User: The target is UPF0102 protein COA56_09385.

Target sequence: MGRWGEDHARRYLEGKGYTVSATNYRSRWGEVDIVAQQGEELVFVEVKTRRGAGFGTPEESVTATKSHRLIATAQDYLQKNGLEQSPWRVDLISIHLDEKGKLLGVSHLENALEE

Starting binder: QNNAKYSKDTKEGKRLRTKAKKLIFDTYKSGKPSMSKAEIEKLYNELLEYGFNSESFLMKSVKSYLQ

The predicted pose of the binder on its target:
Amino acid sequence: MGRWGEDHARRYLEGKGYTVSATNYRSRWGEVDIVAQQGEELVFVEVKTRRGAGFGTPEESVTATKSHRLIATAQDYLQKNGLEQSPWRVDLISIHLDEKGKLLGVSHLENALEE
Amino acid sequence: QNNAKYSKDTKEGKRLRTKAKKLIFDTYKSGKPSMSKAEIEKLYNELLEYGFNSESFLMKSVKSYLQ
């Protein structure tokens, strides 16, 4: 289930012209679902899949605890890859499914930690 | 808050964003900010001038270090 959502988000990003550099990147502080690049900018993507009758609620935000872990994991990736000087951001992709698993829609919130 | 003097999508806005994220990471890692309160206050005011949302996780975090 999570793998399907992440695969769908990856294809969504590639269809918008992003280059996906890694999936399921792990650091000692946490993990990030997708590492992508849009032009010169590194984009660290959290993917959430939502199923069922709760459709129509406001777009979910990233919790403070997860936000800290995402920043730390992003910095870890940048340091290990010599990209400390590169611009980067965190995005949230939400995949909405009905109770039977049919895709209802995809939401993409850019700069989720700044919104 | 559309009173921004500059755009956060400029080269300087991106630099300030990176600086704020590093401050947050350093504070998370060590338990205390890596800058003086005077430096943090300057950074916070610059972020406001560049249109960063004062209610965002980023801005609330930076502001919290001034307490």

Reply: Every structure and binding outcome here is a prediction from modelling, not a measurement.

User: What does F52W+S56N+L58A do to the binder?

Reply: Binder loop residues Phe52 and Ser56 rest against target Glu114, with Ser56 also touching target Glu115, while Leu58 in helix 3 makes a backbone hydrogen bond to target Leu113. The variant is a poorer predicted binder. Its placement is uncertain, but the larger loop side chains may crowd the target.

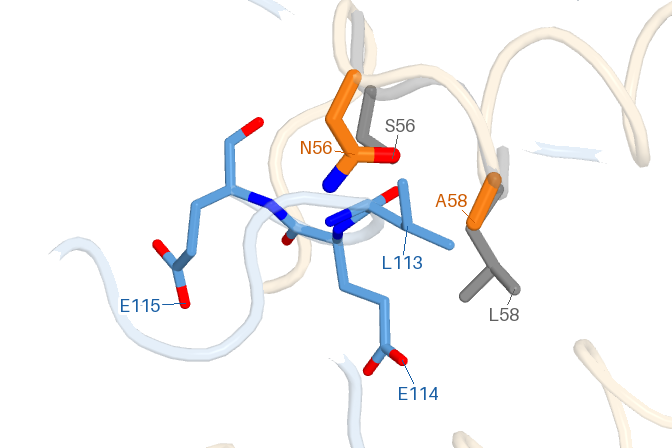
S56N+L58A near target Leu113, Glu114 and Glu115, with old side chains gray, new ones orange and target residues blue. Throughout, dashed lines are the polar contacts of just the one model drawn; some don't hold up in repeat predictions, and the text doesn't count them.

User: And K21E+F57M?

Reply: Lys21, in binder helix 1, lies against target Trp88 and hydrogen-bonds to its backbone. Phe57, in helix 3, nestles among target Ala64, Ser67, His68, Ile71 and Leu113. The variant is predicted to bind far more weakly, with no reliable pose. Glutamate cannot donate lysine's hydrogen bond, and methionine may fill the ring's space poorly.

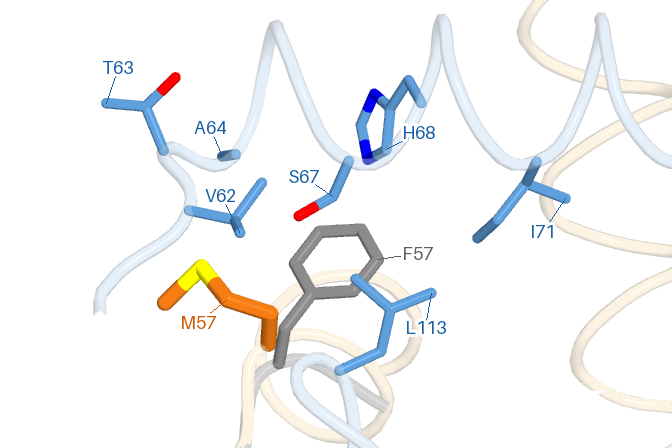
F57M among target Ala64, His68, Ile71 and Leu113.

User: What about R17Y+F57S?

Reply: Arg17, in binder helix 1, forms a salt bridge with target Glu114, and Phe57 covers the patch around target Ile71. Predicted binding is much weaker. New contacts are unresolved, though small, polar serine probably leaves that patch uncovered.

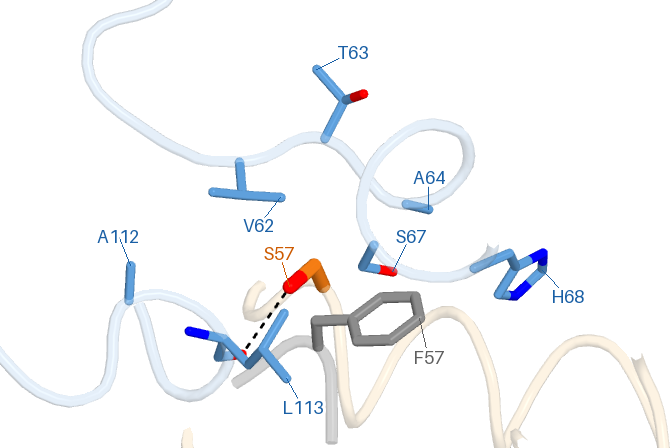
F57S beside target Ala64, His68 and Leu113.

User: How does K21I+K22Q+S56Y fare?

Reply: The binder's Lys21 bonds to target Trp88, Lys22 grazes target Gln75, and Ser56 meets target Glu114 and Glu115. This is a far poorer predicted binder, without a dependable placement. Isoleucine's inability to make the side-chain hydrogen bond could contribute, as could tyrosine's bulk.

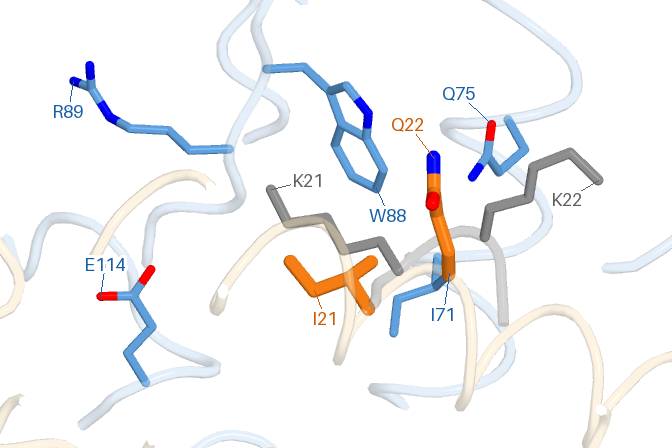
K21I+K22Q near target Gln75 and Trp88.

User: What happens with R17Y+K22Y?

Reply: In the parent, Arg17 pairs with target Glu114 and Lys22 only brushes target Gln75. The variant is predicted to bind more weakly. No trustworthy contacts emerge to show which tyrosine matters, or why.

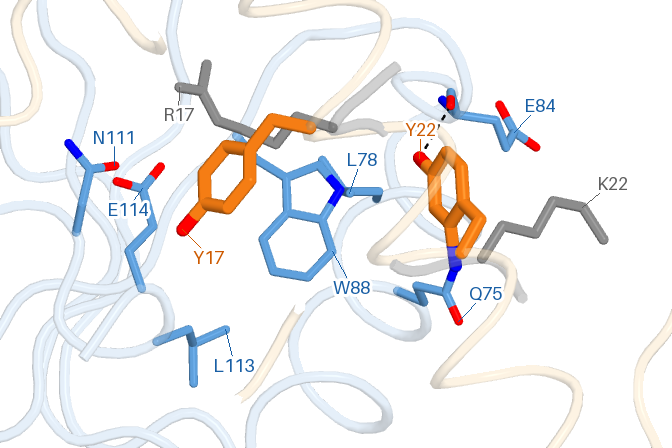
R17Y+K22Y with target Gln75, Trp88 and Glu114.

User: And R17P+F57W+L58H?

Reply: Binder Arg17 reaches target Glu114, while Phe57 and Leu58 both bond to the backbone of target Leu113. The result is a much poorer predicted binder with an unsettled pose. Proline may disrupt helix 1, and tryptophan may be too large for phenylalanine's site.

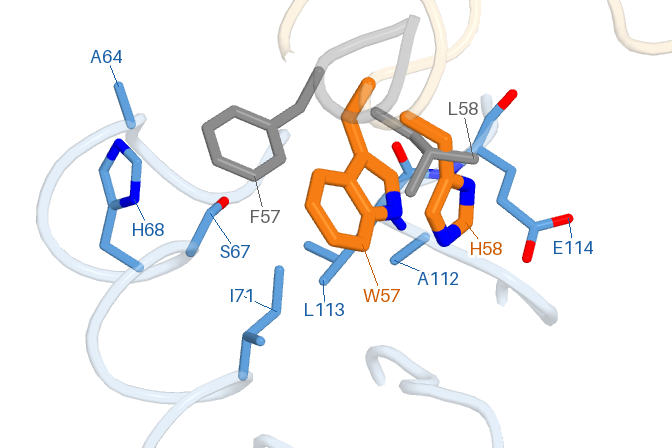
F57W+L58H, laid onto the parent's pose, near target His68, Ile71 and Leu113.

User: What does K21D+F57L+L58I give?

Reply: Binder Lys21 holds target Trp88, Phe57 sits against the target helix bearing Ile71, and Leu58 bonds to target Leu113. Binding is predicted to be weaker. Without a firm pose, I can only infer that losing lysine's hydrogen bond and the aromatic ring is costly, even with helix 3 kept hydrophobic.

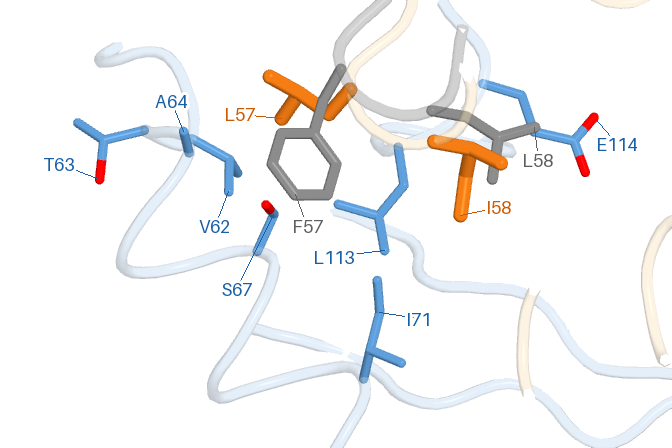
F57L+L58I beside target Ile71, Leu113 and Glu114.

User: How about K21N+F52H+K63L?

Reply: Binder Lys21 touches target Trp88 and Phe52 touches target Glu114, whereas Lys63 in helix 3 has no lasting target contact. The variant is predicted to bind far more weakly. Its interface is uncertain, but asparagine may be too short to reach where lysine does.

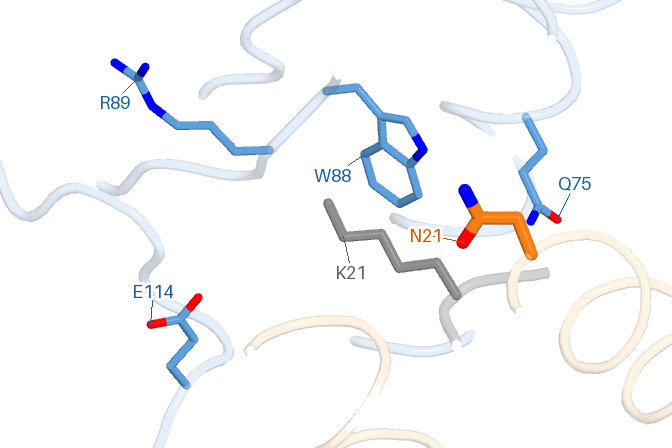
K21N near target Trp88, Arg89 and Glu114.

User: And K21A+K22S+S56A?

Reply: The parent's Lys21 engages target Trp88, Lys22 skims target Gln75, and Ser56 lies along the target's terminal glutamates. This is a far poorer predicted binder, so the starting design remains the parent. No convincing pose appears, and trimming these side chains plausibly removes both packing and hydrogen bonding.

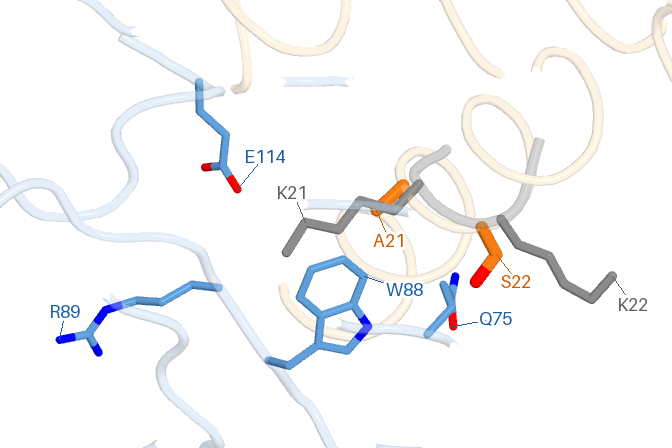
K21A+K22S, overlaid on the parent's pose, near target Gln75 and Trp88.

User: What comes of R17A+F25Y+F52Q?

Reply: Binder Arg17 and Phe52 both contact target Glu114, and Phe25 in helix 1 presses against target Trp29, Ala72 and Gln75. The variant is predicted to bind far more tightly and becomes the parent.

Gln52 now hydrogen-bonds to target Glu114, which Ala17 hardly reaches. Tyr25 keeps target Ala72 and Gln75 but loses Trp29. Elsewhere, binder Lys8 bonds to the backbone of target Glu114, and Lys21 forms a salt bridge with its side chain. Binder Lys14 pairs with target Glu41 and rests on target Pro87. Glutamine probably suits an acidic neighbor better than phenylalanine does, and removing arginine may let the lysines settle in, but no single change can be credited.

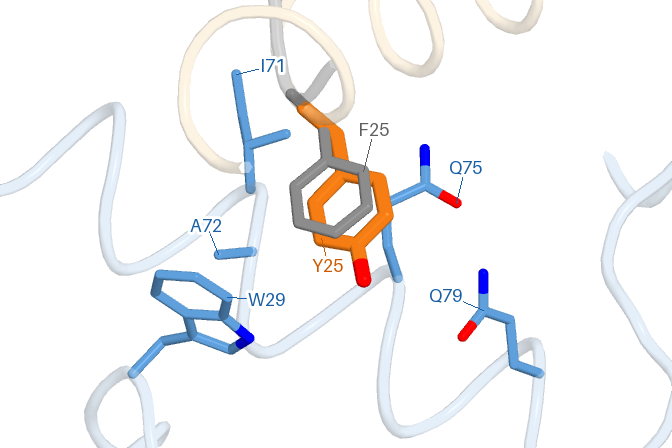
F25Y beside target Trp29, Ala72 and Gln75.

User: On that parent, what does A17L+Y25L+F57L do?

Reply: Binder Ala17 grazes target Glu114, Tyr25 lies on target Ala72 and Gln75, and Phe57 fills the site between target Ile71 and Leu113. Predicted binding is far weaker, with no reliable placement. Leucine may be unable to reproduce the broad contact of either aromatic ring.

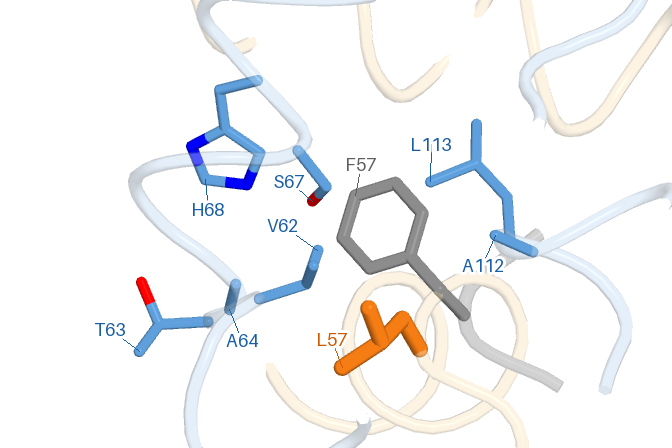
F57L among target Ala64, His68 and Leu113.

User: And K21Y+I24W?

Reply: Binder Lys21 links target Trp88 and Glu114, and Ile24, a helical turn along, touches target Ile71. The variant is a much poorer predicted binder. Its contacts are unclear, but tyrosine lacks the charge for the salt bridge, and tryptophan may overfill isoleucine's space.

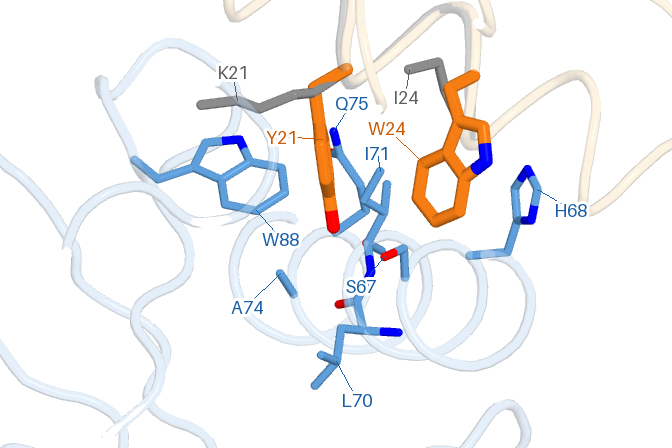
K21Y+I24W, laid onto the parent's pose, near target Ile71, Gln75 and Trp88.

User: What about K14R+I24R+F57W?

Reply: Binder Lys14 meets target Glu41 and Pro87, while Ile24 and Phe57 share target Ile71. The variant is predicted to bind much more weakly and cannot be placed with confidence. A charge at 24 and a larger ring at 57 probably fit this nonpolar spot badly.

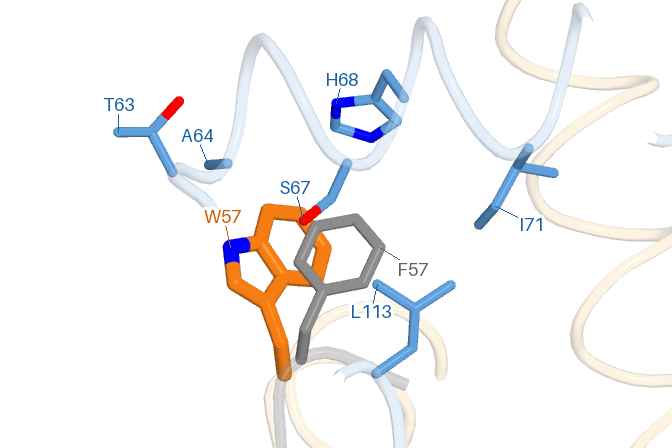
F57W, overlaid on the parent's pose, with target His68, Ile71 and Leu113.

User: How does T18K+Y25V+L58W compare?

Reply: Thr18, in binder helix 1, lightly touches target Glu84, Ser86, Pro87 and Trp88. Tyr25 covers target Ala72 and Gln75, and Leu58 contacts target Leu113 and Glu114. This is a far poorer predicted binder with an unresolved interface. Valine may be too short to replace the ring, while lysine and tryptophan could cause crowding.

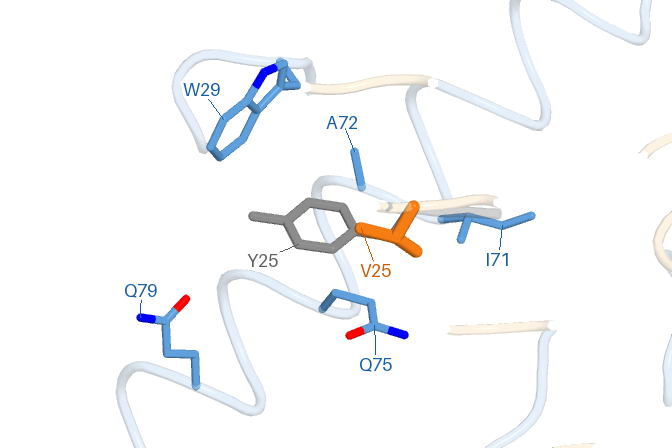
Y25V near target Trp29, Ala72 and Gln75.

User: And K14R+Y25R+S56T?

Reply: Binder Lys14 pairs with target Glu41, Tyr25 leans on target Ala72 and Gln75, and Ser56 adjoins target Glu114 and Glu115. Binding is predicted to be far weaker, and the parent stays. No dependable pose explains it, though trading a ring for arginine is the most drastic change and a plausible cause.

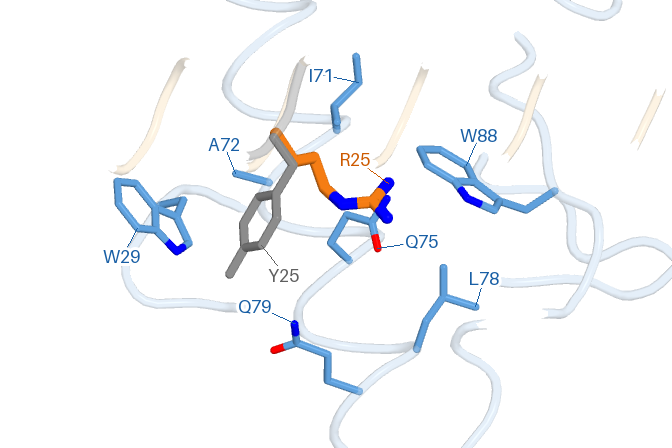
Y25R, laid onto the parent's pose, beside target Trp29, Ala72 and Gln75.

User: What does K22R+Y25F do?

Reply: Binder Lys22 brushes target Gln75, and Tyr25 sits against target Ala72 and Gln75. The variant is a better predicted binder and becomes the parent. Phe25 keeps those contacts and regains target Trp29, which binder Lys29 also touches. Arg22 only skims target Gln75 and Glu84. Restored aromatic packing seems the likelier reason, although the changes are not separated.

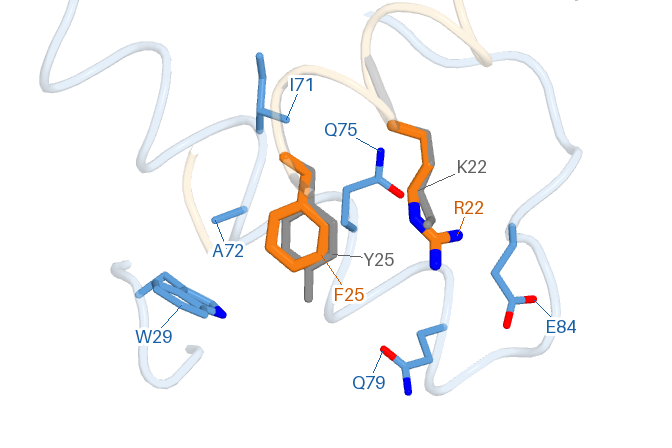
K22R+Y25F with target Trp29, Ala72, Gln75 and Glu84.

User: Which design is best overall, and what does this target want?

Reply: That latest variant, which differs from the start by R17A+K22R+F52Q. It is predicted to bind far more tightly than the starting design, with a confidently modelled interface.

Final binder: QNNAKYSKDTKEGKRLATKAKRLIFDTYKSGKPSMSKAEIEKLYNELLEYGQNSESFLMKSVKSYLQ

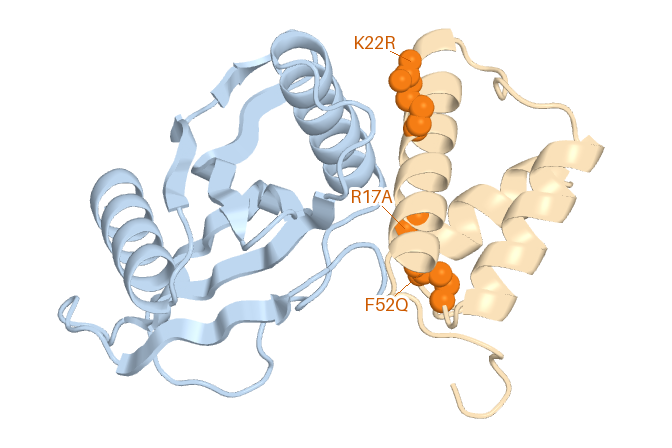
The final complex, with the target pale blue, the binder pale orange and the R17A+K22R+F52Q side chains as orange spheres.

The predictions favor a hydrophobic, largely aromatic face against the target helix from Ala64 to Gln75. Binder Phe57 and Ile24 cover target Ile71, Phe25 and Tyr28 meet target Trp29 and Ala72, and the backbones of Phe57 and Leu58 bond to target Leu113. Tyrosine is also accommodated at 25.

Around that face, they favor positive charges and hydrogen-bond donors: binder Lys21 for target Trp88 and Glu114, Lys14 for target Glu41, Lys8 for target Glu114 and Glu115, and Gln52 for target Glu114, alongside the binder's small Ala17 and Ser56.

They argue against replacing binder Lys21 or Phe57, removing the ring at 25, adding bulk or charge at 24, or altering Ser56 and Leu58. Every variant combines changes, so these preferences for individual positions remain inferences.